Client: What surface does this nanobody cover?

Consultant: Mainly an exposed strand and a neighbouring helix on its target, a bacterial oxidoreductase. The structures and binding effects here all come from computation, so none is an experimental result.

Client: The target sequence is: MSNIQDKVVIITGASSGIGEATAKELASKGAKLVLAARREDRLQKLQAKIEKSGGKAVYKVTLRLSRGRIT

The starting nanobody, numbered sequentially, is: QVQLQESGGGLVMTGGSLRLSCAVSGRTDSIHSVAWFRQAPGKEREFVSGMFLYIDLPYSADSVKDRFTISRDKTKNTVYLQMNSLKPEDTAVYYCAAQSASRRRMTTDPDDFDYWGQGTQVTVSS

Modelled complex:
């Protein structure tokens, strides 16, 4: 756990308060993040915050199957 | 202005292999992901495999993840698709596509890709 630099870490529930705090801490230690949650607008804001502080993140919108919906 | 140029397509027997190349030129700092899509006659373009250059993360469609491997050569600004165990169902025009750097979303939707190559034909014969 002491060497997270450049490791890719997936944060599920990333738009939650705990998920956001976890993402920011891991990014500050040099992790590359995949932020996963349902709310794209919240993911976009979090990704932008991480990038502004020098971190690296992308995001994935997680969807549940709903009557054959296609994302 | 980003330009994508595919190469490496051709005719191959079932069970064979091909390696496709996508050379990225122009404002290469303006993109953060490169992906391969394919389109068979009469079908819609479908996602095959992609890589987030920004974090060096590959991702692939379930239908090909055991047979196709995406990689890149940072010194050449080139992304490769190694296609093994090819089947006739893999016959299609293969396109390289890229997302602009302002987009940080993982996606397989072709509408989310801003730049497209001209395509390279892959034909897998029985």
């Amino acid at each position: 756990m002491s060497n997270i630099q450049d490791k890719v870490v997936i944060i599920t529930g990333a738009s939650s308060g705990i998920g956001e705090a976890t993402a920011k801490e891991l990014a500050s230690k040099g992790a590359k993040l995949v932020l996963a949650a349902r709310r794209e607008d919240r993911l976009q804001k979090l990704q932008a915050k991480i990038e502004k502080s020098g971190g690296k993140a992308v995001y994935k919108v997680t969807l549940r199957l709903s009557r054959g919906r296609i994302t | 202005q980003v330009q994508l140029q595919e190469s490496g397509g051709g005719l191959v027997m079932t069970g064979g292999s091909l390696r496709l190349s996508c050379a990225v030129s122009g404002r290469t700092d303006s993109i953060h992901s490169v992906a391969w899509f394919r389109q068979a006659p009469g079908k819609e373009r479908e996602f095959v495999s992609g890589m987030f250059l920004y974090i060096d993360l590959p991702y692939s469609a379930d239908s090909v993840k055991d047979r196709f491997t995406i990689s890149r050569d940072k010194t050449k600004n080139t992304v490769y698709l190694q296609m093994n165990s090819l089947k006739p169902e893999d016959t299609a025009v293969y396109y390289c596509a890229a997302q602009s750097a302002s987009r940080r979303r993982m996606t397989t939707d072709p509408d989310d890709f801003d730049y497209w190559g001209q395509g390279t034909q892959v034909t897998v014969s029985s």

What touches what?

Consultant: CDR2 residues Phe52, Tyr54 and Ile55 gather around target Val58. In CDR3, Arg104 and Met106 form backbone hydrogen bonds with target Tyr59, while Arg104 and Arg105 make salt bridges to target Glu51 and Glu40, respectively.

Client: Take Phe52Leu, where the ring rests on target Val58. Is binding increased, decreased or unchanged?

Consultant: Increased, the predictions say, so this becomes the baseline. Leucine only grazes Val58, and binder Tyr54 and Met106 leave it, but Leu57 gains target Val8 and Arg105 gains target Val61. The smaller side chain may let the loops settle differently.

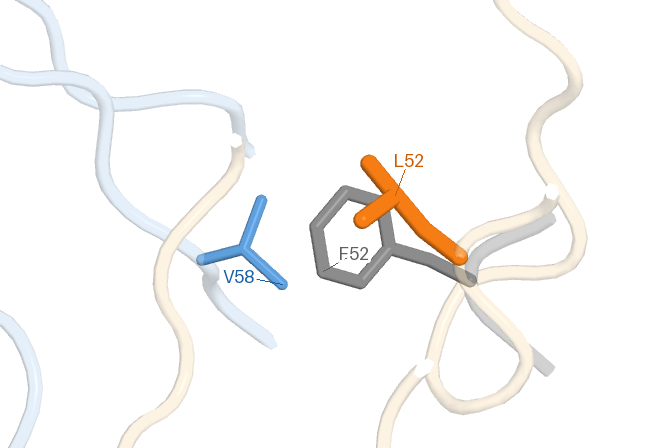
Phe52Leu beside target Val58, with the old side chain gray, the new one orange and target residues blue. Throughout, dashed lines are the polar contacts of just the one model drawn; the text counts only contacts that most of the models share.

Client: Does Leu52Pro, at that light contact with target Val58, favour binding or disfavour it?

Consultant: It strongly disfavours predicted binding, and no reliable pose emerges. Proline restricts the backbone and removes an amide hydrogen, which may distort CDR2.

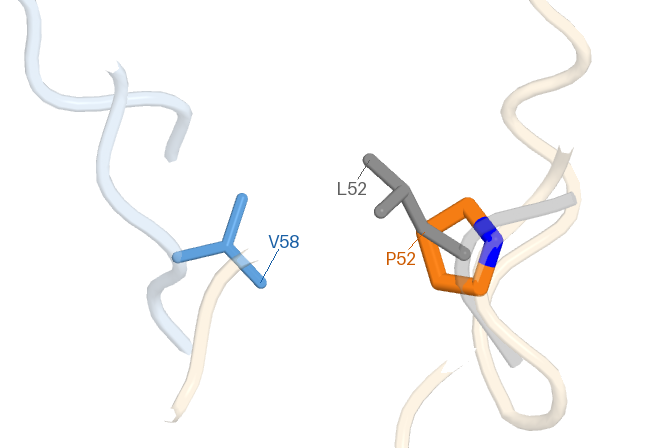
Leu52Pro laid onto the earlier pose, near target Val58.

Client: In CDR1, His32 also lies against target Val58. Does His32Asn help or hurt?

Consultant: It is predicted to help, and joins the baseline. Asparagine hardly reaches Val58, but binder Leu52 now packs there, although Arg104 loses its salt bridge to target Glu51. Removing the ring perhaps makes room for the leucine.

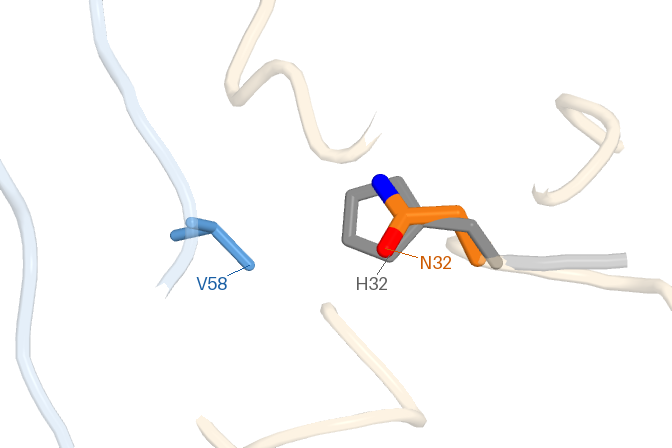
His32Asn beside target Val58.

Client: Tyr54 leans on target Lys56. Would swapping the baseline for Tyr54Trp improve our hit?

Consultant: No, a large predicted setback, with no dependable pose. The bigger ring may fit poorly in this baseline, but the contacts don't establish a cause.

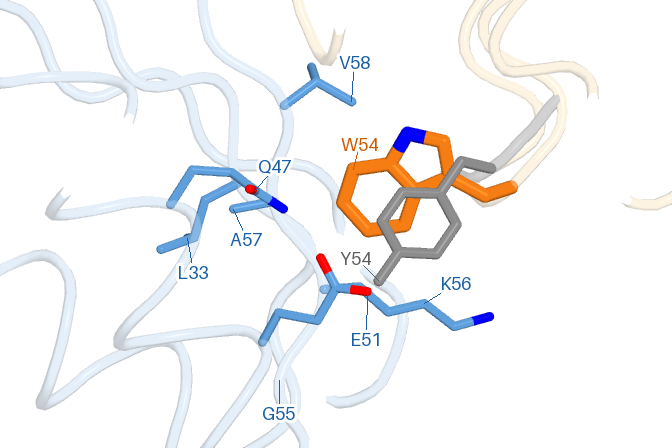
Tyr54Trp laid onto the earlier pose, near target Glu51, Lys56 and Val58.

Client: Arg105 pairs with target Glu40 and packs on Tyr59 and Val61. How would you classify Arg105Val?

Consultant: Computed binding is sharply decreased, and the mutant finds no convincing placement. Valine is short and uncharged, so losing the salt bridge is a likely cause.

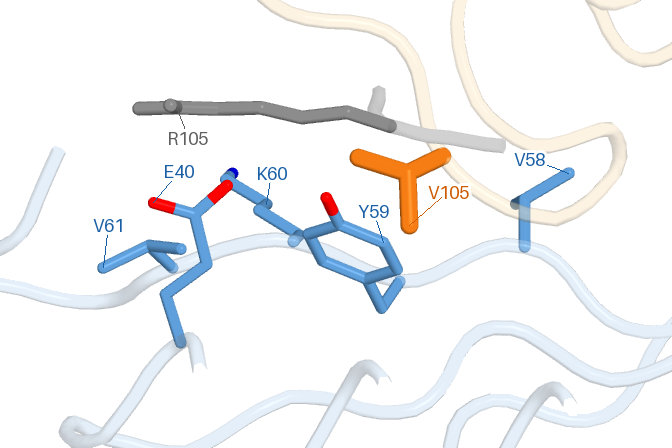
Arg105Val laid onto the earlier pose, near target Glu40, Tyr59 and Val61.

Client: Does Arg105Ser, replacing those same contacts, favour binding?

Consultant: It heavily disfavours it in the model, again without a trustworthy pose. Polarity alone seems insufficient: the position probably needs length and positive charge.

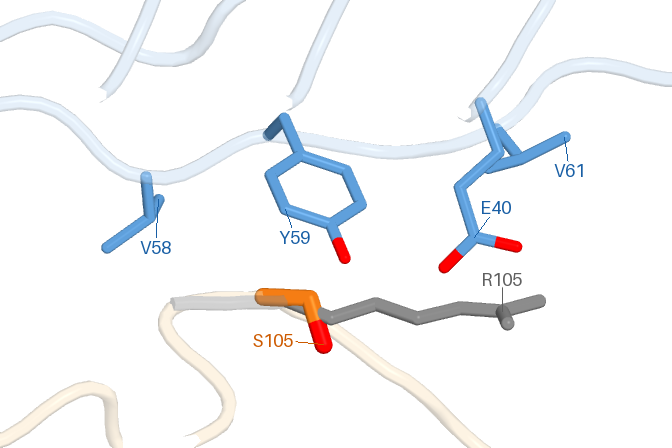
Arg105Ser laid onto the earlier pose, near target Glu40, Tyr59 and Val61.

Client: Ile55 touches target Lys32, Lys56 and Val58, with a backbone hydrogen bond to Lys32. Arg104 touches target Gln47 and Val58 and pairs with Tyr59's backbone. Does Ile55Glu with Arg104Asn help or hurt?

Consultant: It hurts predicted binding badly. The nanobody shifts to another pose, with both new residues at target Thr12. Losing a hydrophobic side chain and a long one may undermine the original site, but their effects can't be separated.

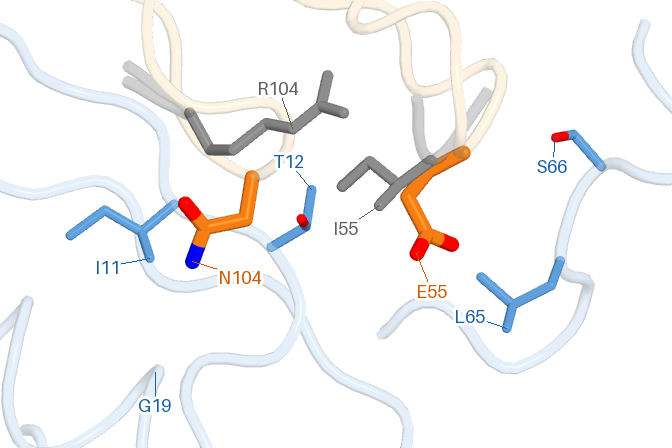
Ile55Glu and Arg104Asn, with the old binder laid onto the new pose, near target Thr12.

Client: Would Tyr54Ile, replacing the ring against target Lys56, be an improvement?

Consultant: No, a lateral move by prediction, so the baseline stays. Isoleucine brushes target Lys56, Ala57 and Val58. Binder Arg104 regains target Glu51, while Ile55 loses its hydrogen bond to target Lys32 and Asp62 its salt bridge to target Arg69. These may cancel out, and the ring appears dispensable.

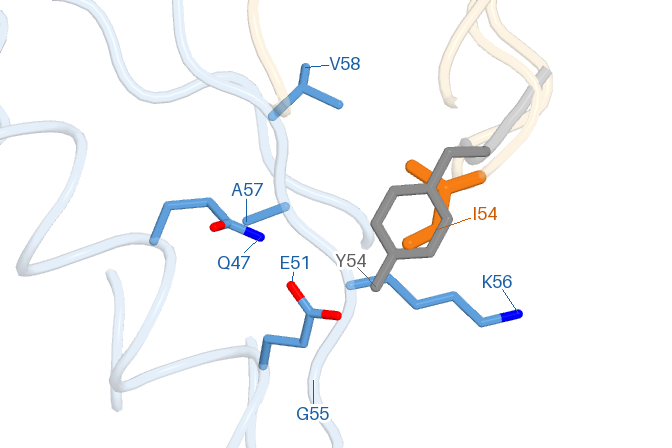
Tyr54Ile near target Lys56, Ala57 and Val58.

Client: Combine Tyr54Ile with Arg104Lys, where the old residues meet target Lys56 and target Gln47, Val58 and Tyr59, respectively. How does binding respond?

Consultant: It is expected to be essentially unchanged, and neither change is kept. Ile54 skims target Lys56 and Ala57, and the Asp62 bridge is again lost. Lys104 preserves arginine's contacts and pairs with target Glu51, suggesting that either long, positive side chain serves.

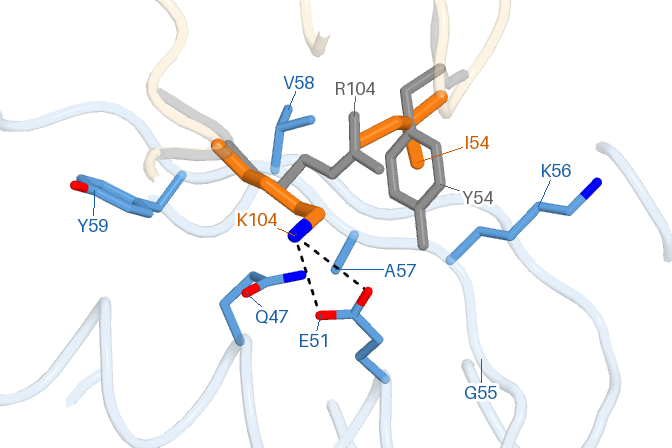
Arg104Lys and Tyr54Ile near target Gln47, Glu51, Lys56 and Tyr59.

Client: Asp56 just reaches target Lys32, and Arg103 forms a salt bridge with target Glu40. Is Asp56Arg with Arg103Phe favourable?

Consultant: It is strongly unfavourable in the model, yielding no credible pose. One change puts positive charge near a lysine, and the other removes a partner for Glu40. Either could be responsible.

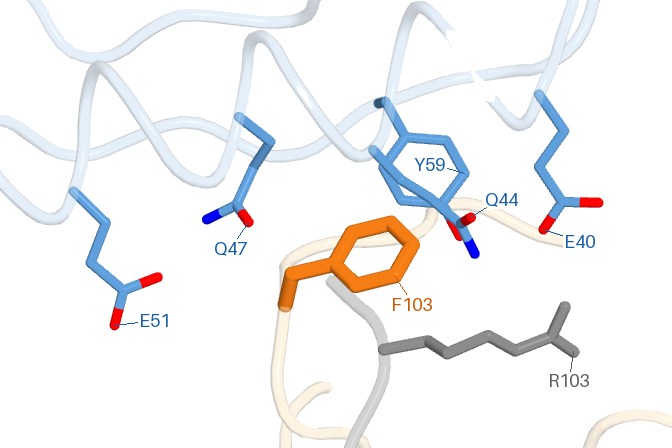
Arg103Phe laid onto the earlier pose, near target Glu40 and Gln44.

Client: What about Arg103Ile with Arg104Tyr, at the contacts with target Glu40 and with Gln47, Val58 and Tyr59? Help or hurt?

Consultant: They hurt predicted binding severely, leaving the pose unresolved. Together they strip two positive charges from a loop facing the target's acidic helix, which plausibly explains it.

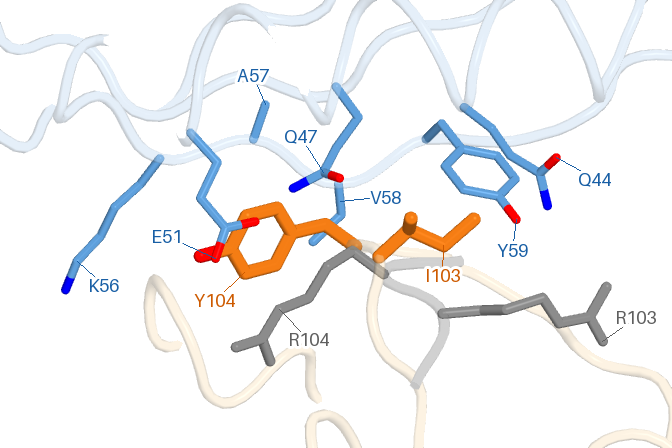
Arg104Tyr and Arg103Ile laid onto the earlier pose, near target Gln47, Glu51 and Tyr59.

Client: Met106 pairs with the backbone of target Tyr59 and packs on Lys60. Would Met106Phe improve our hit?

Consultant: No, a major computed setback, with no secure placement. A rigid ring may not fit where flexible methionine does, and could disturb the backbone pairing.

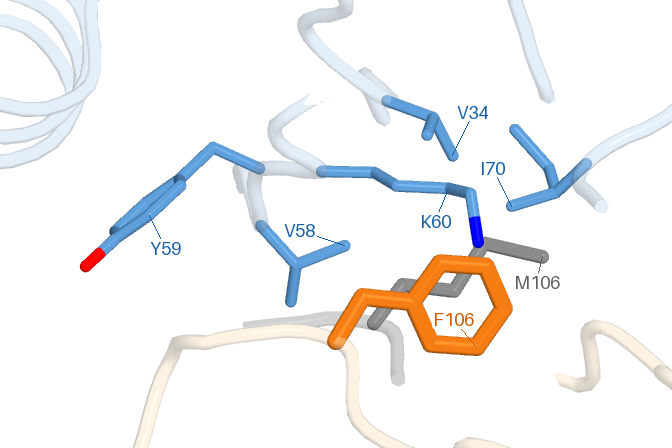
Met106Phe near target Val34, Tyr59 and Lys60.

Client: Classify Ile55Glu with Arg104Phe. The originals meet target Lys32, Lys56 and Val58, and target Gln47, Val58 and Tyr59, respectively.

Consultant: Predicted binding is greatly decreased. The pose moves again, with both new residues hydrogen bonding to target Thr12. Glu55 is common to both displaced mutants and may suit the hydrophobic Val58 poorly, but both also lose Arg104.

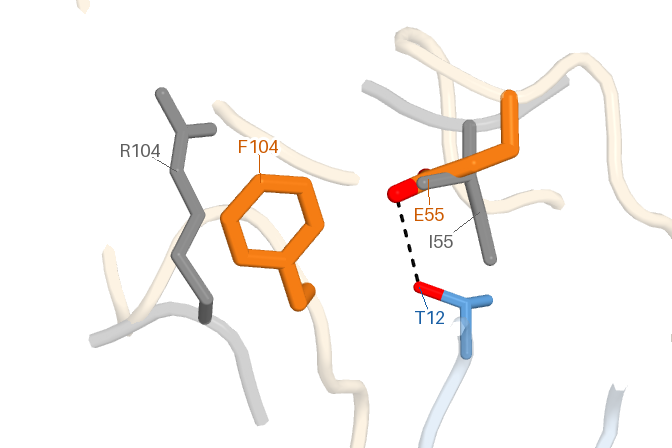
Ile55Glu and Arg104Phe, with the old binder laid onto the new pose, at target Thr12.

Client: Leu57 sits on target Val8, and Arg105 on target Glu40, Tyr59 and Val61. Does Leu57Tyr with Arg105Lys favour binding?

Consultant: It does in the predictions, and both enter the baseline. Tyr57 stays on Val8, and Lys105 keeps Glu40 and Tyr59 but leaves Val61. Binder Tyr54 gains target Glu51, Ile55 gains Val8 and Met106 gains Val34. Broader hydrophobic packing with the charge preserved may explain it, though neither change can be credited alone.

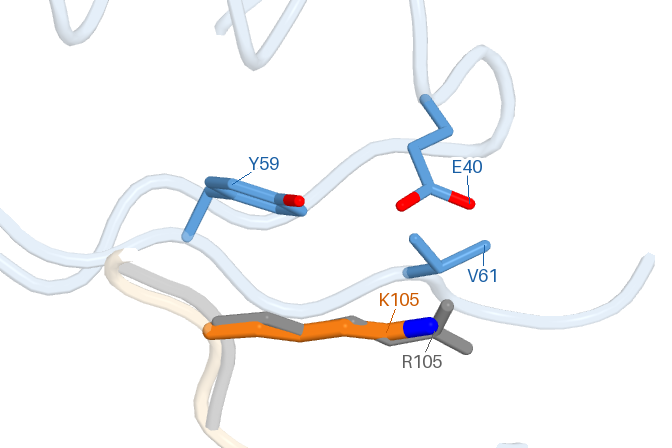
Arg105Lys near target Glu40, Tyr59 and Val61.

Client: Ile55 now covers target Val8, Lys32 and Val58, and Arg104 still meets target Gln47, Val58 and Tyr59. Does Ile55Leu with Arg104Asn help or hurt?

Consultant: It hurts modelled binding, so the baseline stands. Leu55 retains isoleucine's contacts and adds target Lys56. Asn104 keeps Gln47 and the backbone pairing but loses Val58, as does binder Leu52. Thinner coverage of Val58 is a plausible cause, though the changes aren't isolated.

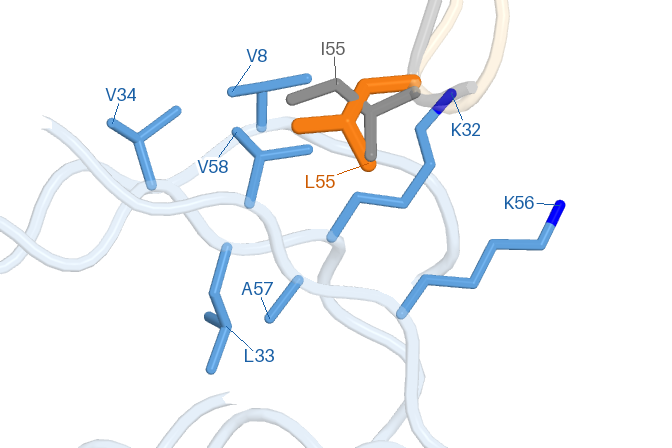
Ile55Leu near target Val8, Lys32, Lys56 and Val58.

Client: Would Tyr57Lys, at the contact with target Val8, be an improvement?

Consultant: No, a large predicted setback. The nanobody docks differently, with Lys57 against target Thr22 and forming a salt bridge to Glu25. Val8 apparently wants a hydrophobic partner, which leucine and tyrosine both supply.

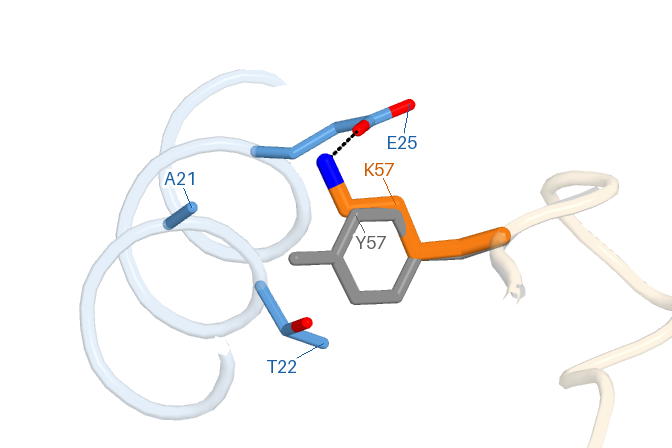
Tyr57Lys, with the old binder laid onto the new pose, near target Thr22 and Glu25.

Client: Leu52 packs on target Val58, and Lys105 on target Glu40 and Tyr59. What is the effect of Leu52Arg with Lys105Gly?

Consultant: Expected binding is steeply decreased, with no clear pose. Charge arrives at a hydrophobic contact while a salt bridge disappears. The earlier substitutions at 105 suggest glycine alone could be costly.

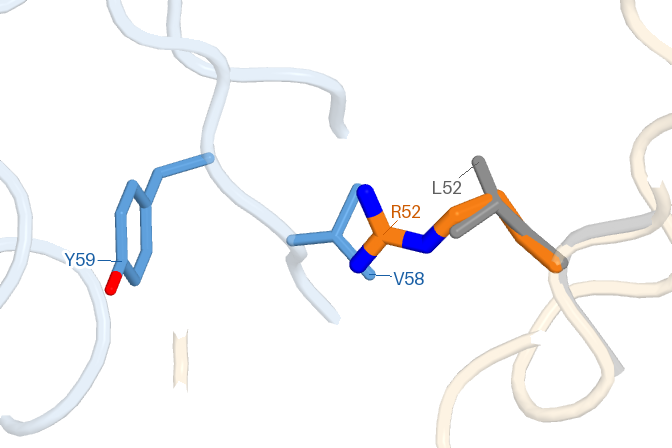
Leu52Arg laid onto the earlier pose, near target Val58 and Tyr59.

Client: Tyr54 now hydrogen bonds to target Glu51 and packs on it and Lys56. Does Tyr54Trp favour binding in this baseline?

Consultant: It seems neutral in the predictions, and isn't kept. Tryptophan retains the packing and hydrogen bonds to target Ala57's backbone instead. Binder Ile55 trades target Val8 for Lys56, Arg104 trades Val58 for a Glu51 salt bridge, and Met106 loses Val34. Since this change fared so badly before, its effect apparently depends on the surrounding sequence.

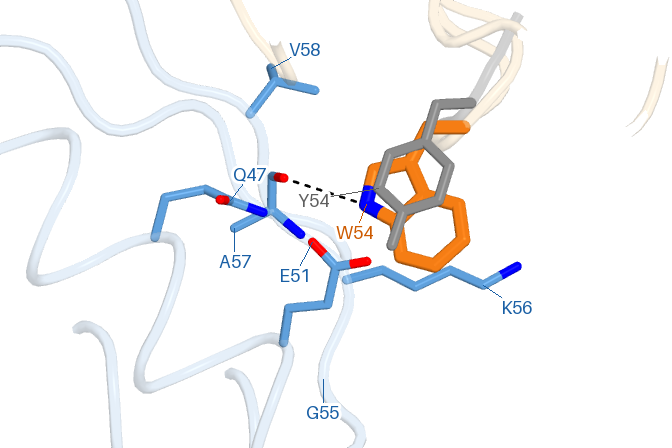
Tyr54Trp near target Glu51, Lys56 and Ala57.

Client: Which design comes out best overall?

Consultant: The one carrying His32Asn, Phe52Leu, Leu57Tyr and Arg105Lys. It is predicted to bind far better than the start, with moderate confidence in its interface.

Its sequence is: QVQLQESGGGLVMTGGSLRLSCAVSGRTDSINSVAWFRQAPGKEREFVSGMLLYIDYPYSADSVKDRFTISRDKTKNTVYLQMNSLKPEDTAVYYCAAQSASRRKMTTDPDDFDYWGQGTQVTVSS

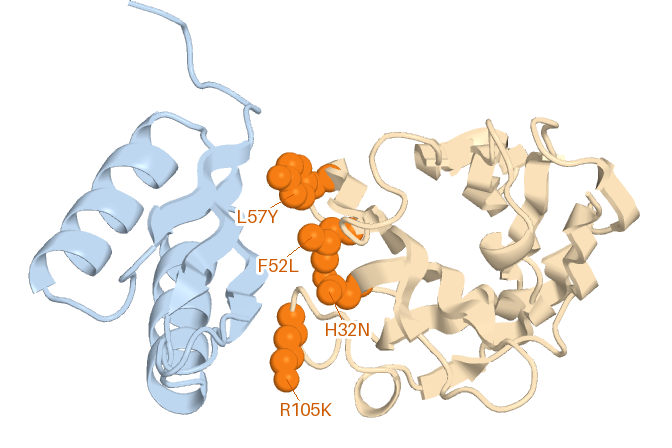
The final complex, with the target pale blue, the binder pale orange and side chains that differ from the start as orange spheres.

Client: So what does this target want from a binder?

Consultant: The predictions favour a CDR3 whose backbone pairs with target Tyr59 through positions 104 and 106, with flexible methionine at 106. They favour long, positive side chains at 103 and 105 facing target Glu40, and at 104 near Gln47 and Glu51, though the evidence for 103 and 104 comes from paired changes.

In CDR2, they favour hydrophobic cover for target Val58 and Val8: leucine at 52, isoleucine at 55 and tyrosine at 57, with compact asparagine at CDR1 position 32. Position 54 is more forgiving, although tryptophan there depends on context. They disfavour proline at 52, short neutral residues at 105, phenylalanine at 106 and lysine at 57, and probably charge at 52 or 55 too.